# Substitutions in an antibody Fv directed at a SnoaL-like protein

The target was a SnoaL-like domain-containing protein from Gammaproteobacteria, possibly a single domain of it.

Target sequence (residues written without a prefix): MLNVLFDNYIEAVIEKSPSKLASLFCDDGILKLPFRTGRPIIEGNSNILEHYLASFGQAPLVFVSIEDVEIYDTADCDTFIIEYRLNGKTLPEKRGFYCLYINVFKVKNGKIKELHDYEDVLNRELILLNN

Starting Fv (heavy chain H: and light chain L:, each numbered sequentially): VH: QVQLQQSGPELVKPGASVKISCKASGYTYTNKYVSWVKQRPGEGPEWIGRIHLDEGDTSSTGKFKDKATLTADKSSNTAYIHLSSLTSEDSAVYFCARDHYNKGLDYWGQGTTLTVSS VL: DIQMTQSPASLSASVGEAVTITCRLSENVGKFLAWYQQKQGKSPQLLVYRASFLEEGVPSRFSGSGSGTQFSLKINSLQPEDFGTYYCQHYKSGPYTFGGGTKLEIK

This is the structural model for those sequences.
């Protein structure tokens, strides 16, 4: 069950598809970005969709693949921690880059009830500035 | 629904080159890698390398560095392996397979038999 | 390259028996180990991924276990269709390698 949800999540990320990403959340889902400025907490599926529309909109990047995936169960049977490396390329120069992630997923009925997205913010900003 | 269709058998002379194709369908964005595997009669499989169907990025073993070149055609969703300077040791079945980050090689092509004969 | 030692190289067993195949690796691959079944003249087919998860359609008589450098595939209550050759393979990082295989034959 978690493997299918995570596979769909990563597919939506690599595709840069806000609607696919948002559809993986419960209607009352919660997205937290603890390492972003202001530590945003985004509540509700429509607000999560708007967040992803802004995030993926005009970034001059393509995502290619993931690797180094580790999946950790927790004492709470509905909470999982996933580490992964997301590989991509800058546009237009096609320069390779990667970002590291730790995601905490709280799952309900096969959907994301709550996601804490711990992103390598400094590296992401440096990649974007060099374009 | 993932399908990998390989080109037909090849009979070639020593010293020649050959290009084997693997047309992929049903792939998702997360699973755009294709691996190539060599298997000689009576032996186990041997991983050659993999290629990303859209971006062309490759990874391979050093053993095949000068023997095999992996390419891909994004518009036809097809991976290729080019084998050069063929010898009898290159006679084998060559498989392509979907290279999935979580499942490994979960869907395989039917195999392409290469026979190198004088 | 990560060296993989698969045991036994061949095994004879009767329908209804249980067998265990092992795979030892020279390096820690965590859980990134797969098991394949290959019938003569056919492509390998994925049985187990991430050491212990069954691929869709694989009967529950198959089970995988282990992590790090030691892994096992167990087949309970062998059926006629289970005879063939079995391979372990790591996919932690390139280059990937396969075990030498275990040929499972009818006794």
């Amino acid at each position: 069950m978690l493997n299918v949800l995570f596979d769909n999540y990563i597919e939506a990320v690599i595709e840069k598809s806000p609607s696919k990403l948002a559809s993986l959340f419960c209607d009352d889902g919660i997205l937290k970005l603890p390492f972003r400025t202001g530590r945003p907490i985004i509540e509700g599926n429509s607000n999560i969709l708007e967040h992803y529309l802004a995030s993926f909109g005009q970034a001059p990047l393509v995502f290619v693949s993931i690797e180094d995936v580790e999946i950790y169960d927790t004492a709470d049977c509905d909470t999982f921690i996933i580490e992964y490396r997301l590989n991509g390329k800058t546009l237009p120069e096609k320069r390779g880059f990667y970002c590291l992630y730790i995601n905490v997923f709280k799952v309900k009925n096969g959907k994301i009830k709550e996601l804490h997205d711990y992103e390598d913010v400094l590296n992401r900003e440096l990649i974007l500035l060099n374009n | 629904q993932v399908q990998l269709q390989q080109s037909g058998p090849e009979l070639v002379k020593p010293g020649a080159s050959v290009k084997i194709s693997c047309k992929a369908s049903g792939y998702t964005y997360t699973n755009k890698y294709v691996s190539w595997v060599k298997q000689r009669p009576g032996e186990g499989p041997e991983w050659i390398g993999r290629i990303h169907l859209d971006e062309g990025d490759t990874s391979s073993t050093g053993k095949f560095k000068d023997k095999a070149t992996l390419t891909a055609d994004k518009s036809s969703n097809t991976a290729y392996i080019h084998l050069s300077s063929l010898t009898s040791e290159d006679s084998a079945v060559y498989f392509c397979a979907r290279d999935h980050y979580n499942k490994g090689l979960d869907y395989w092509g039917q195999g392409t038999t290469l026979t190198v004969s004088s | 390259d990560i060296q993989m030692t698969q045991s036994p190289a061949s095994l004879s067993a009767s329908v209804g028996e249980a067998v265990t195949i092992t795979c030892r690796l020279s390096e820690n691959v965590g859980k990134f180990l797969a098991w394949y079944q290959q019938k003569q003249g056919k492509s390998p087919q994925l049985l187990v991924y991430r050491a212990s998860f069954l691929e869709e359609g694989v009967p529950s008589r198959f089970s995988g276990s282990g992590s790090g450098t030691q892994f096992s595939l167990k087949i309970n209550s062998l059926q006629p269709e289970d005879f063939g050759t079995y391979y372990c393979q790591h996919y932690k990082s390139g280059p990937y390698t396969f075990g030498g295989g275990t040929k499972l034959e009818i006794k």

All structures and binding effects described here were computed rather than measured, and may be mistaken.

## 1. H:Y29E

The first mutant placed glutamate at H:29 in CDR-H1, where tyrosine had packed against the helical target residues I14 and E15. It was less likely to bind, by the model, and the starting design remained the incumbent. No reliable bound structure emerged. A carboxylate would probably be repelled by E15 and the nearby E11, and would offer little nonpolar surface to I14.

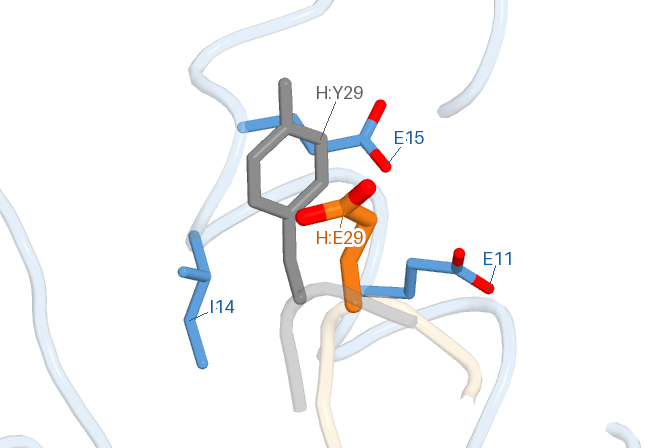
H:Y29E beside E11, I14 and E15, with the old side chain in gray, the new one in orange and target residues in blue. The close-ups each come from a single predicted structure, whose polar contacts are dashed; the text goes by what most predictions agree on, which may be fewer bonds.

## 2. H:Y101G

In CDR-H3, H:Y101 lay against F6, D7, I66 and V69 and formed a hydrogen bond with D7. Replacing it with glycine was predicted to be very harmful, and the incumbent stood. The model could not place this mutant with any certainty. The tyrosine had spanned helix, strand and loop residues, so its removal presumably left a largely hydrophobic patch uncovered and D7 without that partner.

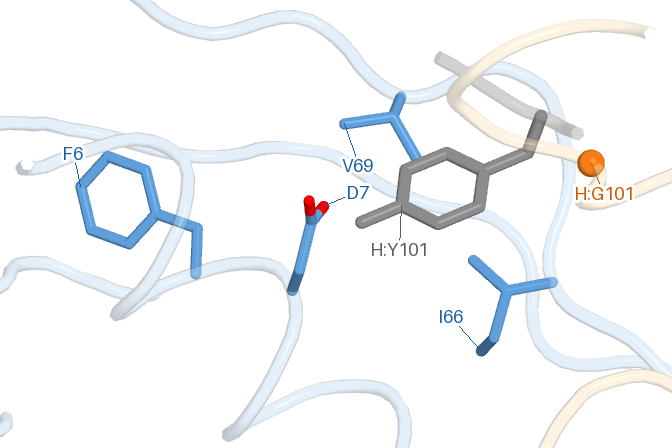
H:Y101G with target residues F6, D7, I66 and V69.

## 3. H:Y29F + H:Y101R

This mutant removed the hydroxyl from H:Y29, the neighbour of I14 and E15, and put arginine in place of the tyrosine contacting F6, D7, I66 and V69. The pair ranked far worse and was discarded. Its binding mode was unresolved. Arginine could in principle pair with D7, but seems a poor replacement for a ring among hydrophobic residues. The effect of H:Y29F could not be separated out.

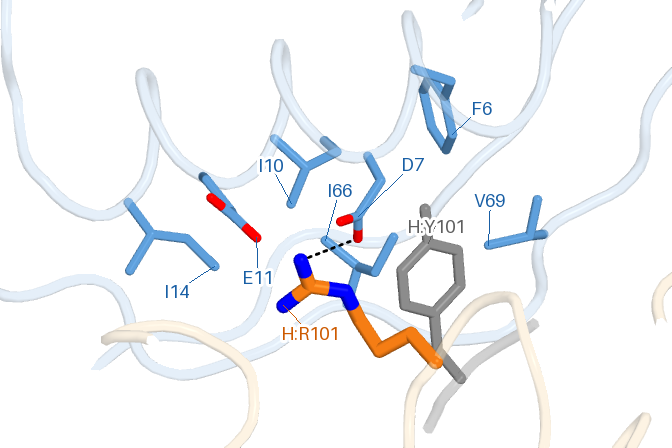
H:Y101R with target residues F6, D7, I10, E11, I14, I66 and V69.

## 4. L:K92Y

L:K92 in CDR-L3, which only grazed the strand residue E70, was changed to tyrosine. The substitution was predicted to weaken binding greatly and was not retained. The resulting complex was too uncertain to interpret, and so faint an original contact did not explain the size of the loss. Possibly the positive charge complemented this acidic surface even without a close pairing.

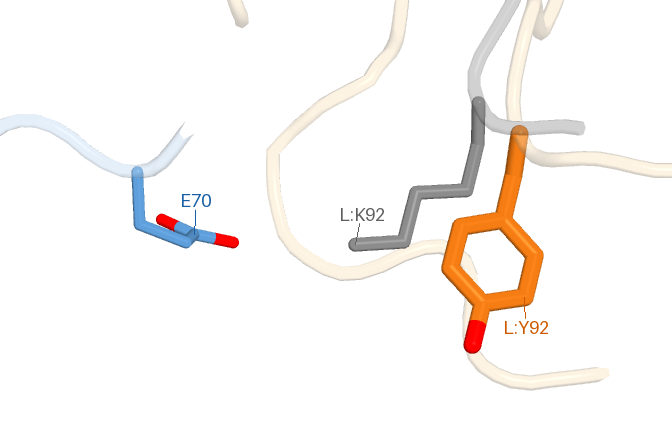
L:K92Y next to target residue E70.

## 5. H:Y101K

Lysine was next substituted for H:Y101, whose contacts were with F6, D7, I66 and V69. By the model, this mutant was much less likely to bind than the incumbent, which was kept. Again there was no dependable docking. Together with the glycine and arginine mutants, the result suggested that the site needed the broad face of a ring, and that a positive charge near D7 could not compensate for its absence.

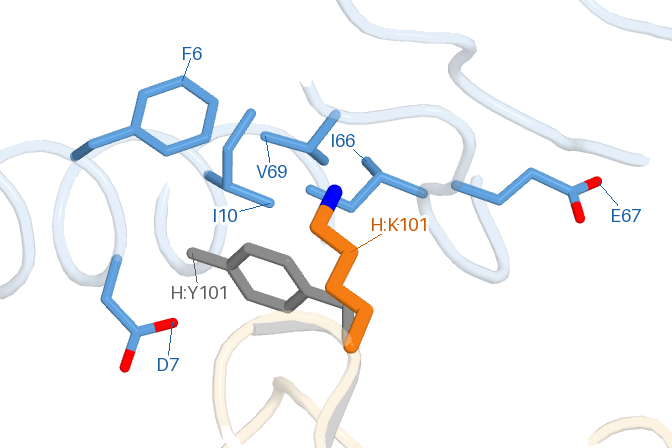
H:Y101K laid onto the earlier design's pose, with target residues F6, D7, I10, I66, E67 and V69.

## 6. H:Y29K + H:H52W

Lysine replaced the tyrosine beside I14 and E15, while tryptophan replaced H:H52 in CDR-H2, which had packed on V64 and hydrogen-bonded to its backbone. The combination was predicted to be severely harmful and was dropped. No convincing complex was obtained. The larger indole may have been unable to reproduce the histidine's bond to the strand, although the lysine could also have been responsible.

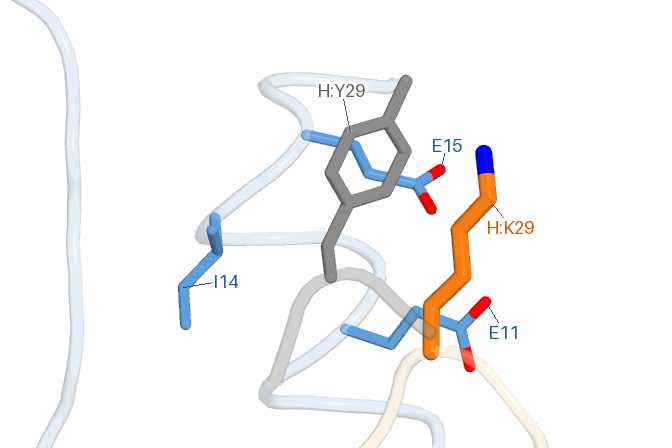
H:Y29K with target residues E11, I14 and E15.

## 7. H:Y29E + L:K92S

Glutamate was again introduced where H:Y29 met I14 and E15, now with serine replacing the lysine at the margin of E70. This mutant ranked far worse, leaving the starting design in place. Its orientation on the target remained uncertain. The decline exceeded that of H:Y29E alone, which implicated L:K92S as well. Both substitutions made the binder more negative, a plausible handicap against an acidic site.

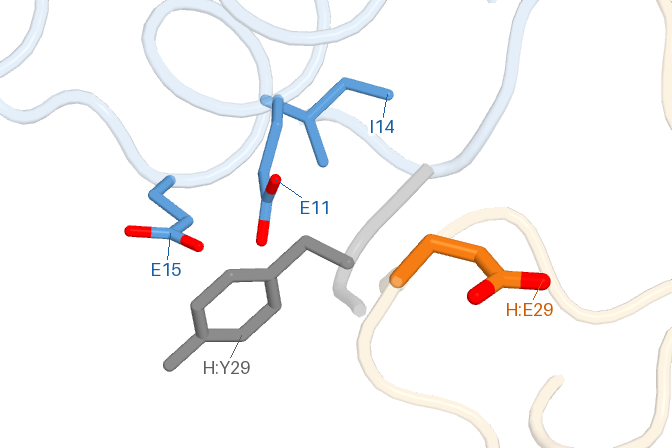
H:Y29E with target residues E11, I14 and E15.

## 8. H:Y29S + L:F53T

Here the tyrosine on I14 and E15 became serine, and L:F53 in CDR-L2, in slight contact with N3, became threonine. Together they were predicted to strengthen binding, and the mutant became the incumbent. H:S29 packed against E15 and hydrogen-bonded to it, while L:T53 stayed at the fringe of N3. A small, neutral hydroxyl can engage a carboxylate without the repulsion expected of glutamate. That offered a likely explanation, but neither substitution was tested alone.

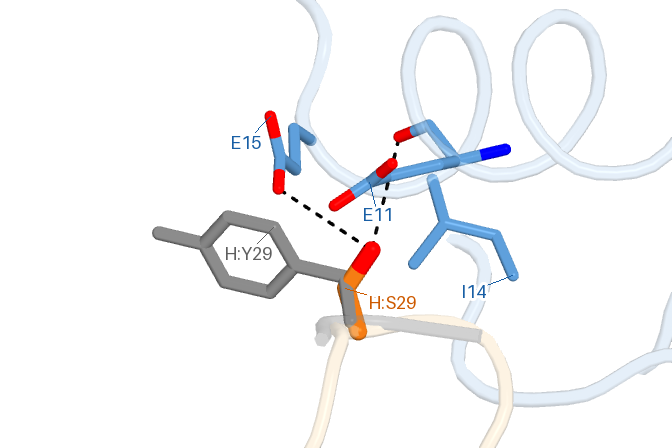
H:Y29S with target residues E11, I14 and E15.

## 9. H:N102L + L:G30N

H:N102 in CDR-H3 had only brushed N3, and L:G30 in CDR-L1 had no persistent target contact. With leucine and asparagine in their respective places, the design ranked better, and both were carried forward. H:L102 packed on N3 and V69, and L:N30 formed a hydrogen bond with E70. Elsewhere, L:F32 lost its packing on D68, and L:R50 lost its bond to the V69 backbone and its salt bridge with E70. The added nonpolar packing and the new amide contact may jointly have outweighed these losses.

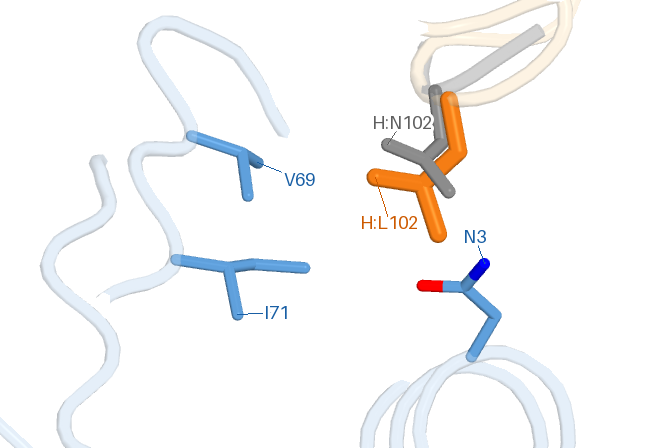
H:N102L with target residues N3, V69 and I71.

## 10. H:R50M + L:R50K

Two arginines were exchanged: H:R50 in CDR-H2, marginally in contact with E67, for methionine, and L:R50 in CDR-L2, resting on I71, for lysine. The model judged the mutant less likely to bind, so neither was adopted. H:M50 made no lasting contact, whereas L:K50 packed on N3 and I71, and L:F32 also reached I71. This extra packing did not account for a decline. Losing the positive charge near E67 might have, though the pairing left the cause open.

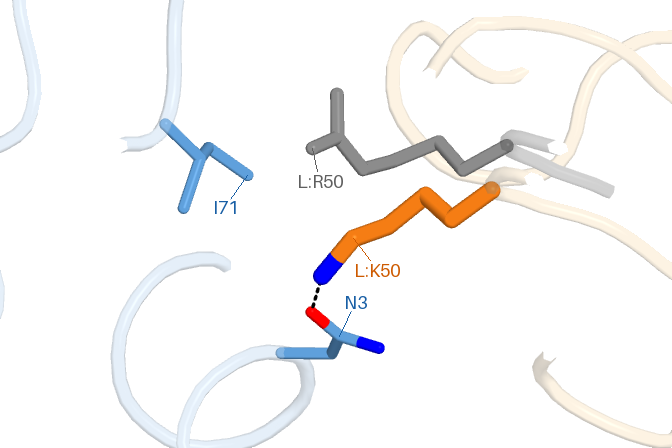
L:R50K with target residues N3 and I71.

## 11. L:K92R

In the incumbent, L:K92 now formed a salt bridge with E70. Its substitution by arginine was predicted to be harmless but brought no clear gain, and lysine was retained. L:R92 formed the same bridge. Set beside the tyrosine and serine mutants, this suggested that positive charge mattered more here than the shape of the group carrying it.

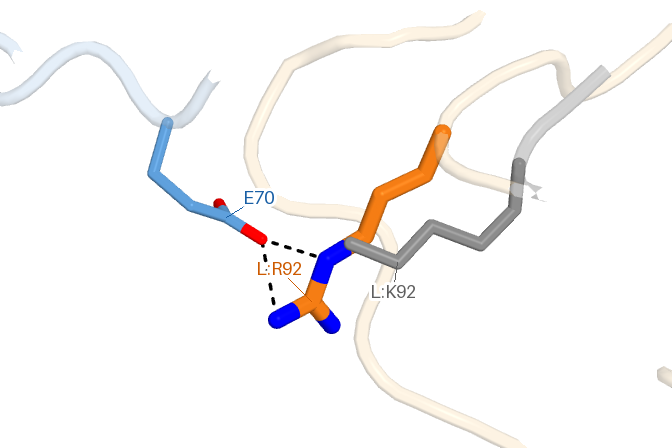
L:K92R next to target residue E70.

## 12. L:F32H

Histidine was introduced at L:32 in CDR-L1, where phenylalanine had packed on the loop residue V69. The change was predicted to be helpful and gave a new incumbent. L:H32 hydrogen-bonded to the V69 backbone and to E70, against which it also packed, and H:Y33 gained packing on S65. The imidazole probably suited this spot because it kept a flat ring while supplying polar atoms that phenylalanine lacks.

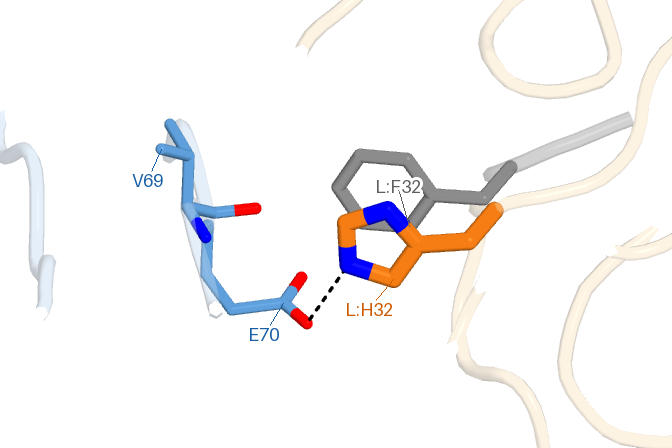
L:F32H with target residues V69 and E70.

## 13. H:D57Y + H:H100Y

Tyrosine replaced both H:D57 in CDR-H2, the salt-bridge partner of K89, and H:H100 in CDR-H3, which lightly touched D7. Binding was predicted to weaken, and the incumbent was unchanged. H:Y57 packed on V64 without the bridge, H:Y100 packed on and hydrogen-bonded to D7, and H:T30 also gained packing on D7. However, H:Y33 lost its packing on S65, H:H52 its bond to the V64 backbone, and H:Y101 its packing on D7. One or both bulky rings apparently disturbed established contacts, and the lost charge pair may have added to the cost.

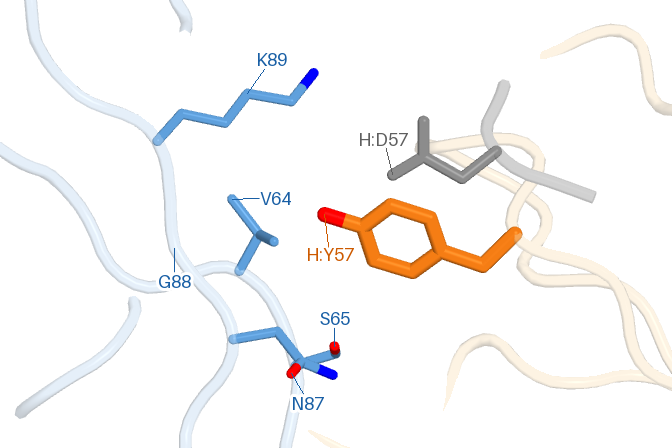
H:D57Y with target residues V64, S65, N87, G88 and K89.

## 14. H:N31G

H:N31 in CDR-H1, which made only glancing contact with D7, was reduced to glycine. The mutant ranked better and replaced the incumbent. H:G31 had no stable contact of its own, but H:S29 now packed on I14, H:T30 packed on D7, and H:H100 hydrogen-bonded to D7. The benefit therefore appeared indirect: removing the side chain, or freeing the backbone, may have let neighbouring residues settle against the helix.

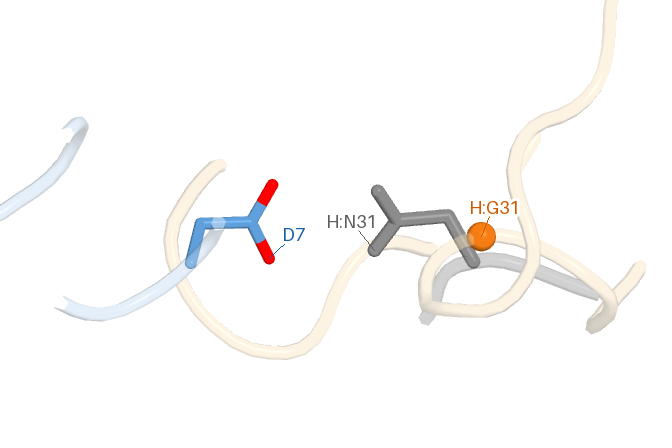
H:N31G near target residue D7.

## The final design and the target's preferences

The best design overall carried H:Y29S + H:N31G + H:N102L + L:G30N + L:F32H + L:F53T. It ranked far better than the start, and its interface was modelled with confidence.

Final sequence: VH: QVQLQQSGPELVKPGASVKISCKASGYTSTGKYVSWVKQRPGEGPEWIGRIHLDEGDTSSTGKFKDKATLTADKSSNTAYIHLSSLTSEDSAVYFCARDHYLKGLDYWGQGTTLTVSS VL: DIQMTQSPASLSASVGEAVTITCRLSENVNKHLAWYQQKQGKSPQLLVYRASTLEEGVPSRFSGSGSGTQFSLKINSLQPEDFGTYYCQHYKSGPYTFGGGTKLEIK

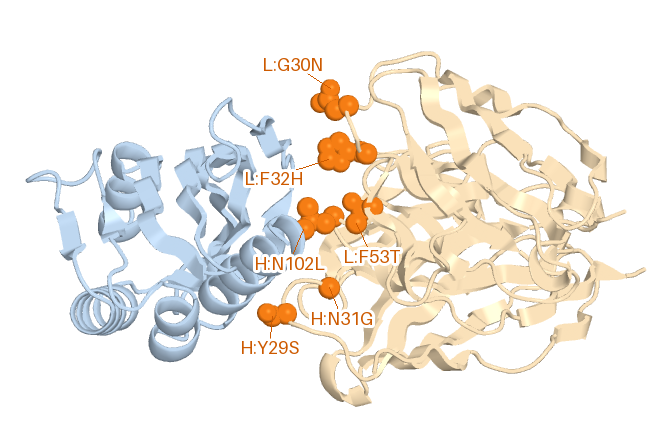
The whole final complex, with the target in pale blue, the binder in pale orange and side chains that differ from the start as orange spheres.

The predictions favored tyrosine at H:101, covering F6, I66 and V69 while hydrogen-bonding to D7. Along the acidic helix, the best design presented small hydroxyl residues, H:S29 to E15 and H:T30 to D7, with H:H100 also bonding to D7 and glycine preferred at H:31. H:L102 supplied packing on N3. On the strands, H:H52 bonded to the V64 backbone, H:E55 paired with K89, H:Y33 lay on S65 and L:R50 on I71. Around E70, the model preferred hydrogen-bonding side chains, histidine at L:32 and asparagine at L:30, supported by lysine or arginine at L:92. Support for H:S29, H:L102 and L:N30 came only from paired substitutions.

The predictions argued against replacing the H:101 ring with glycine or a basic residue, placing a carboxylate at H:29, or removing the charge at L:92. More tentatively, since these were tested only in combination, they also disfavored larger aromatic residues at H:52, H:57 and H:100, and loss of the arginines at H:50 and L:50.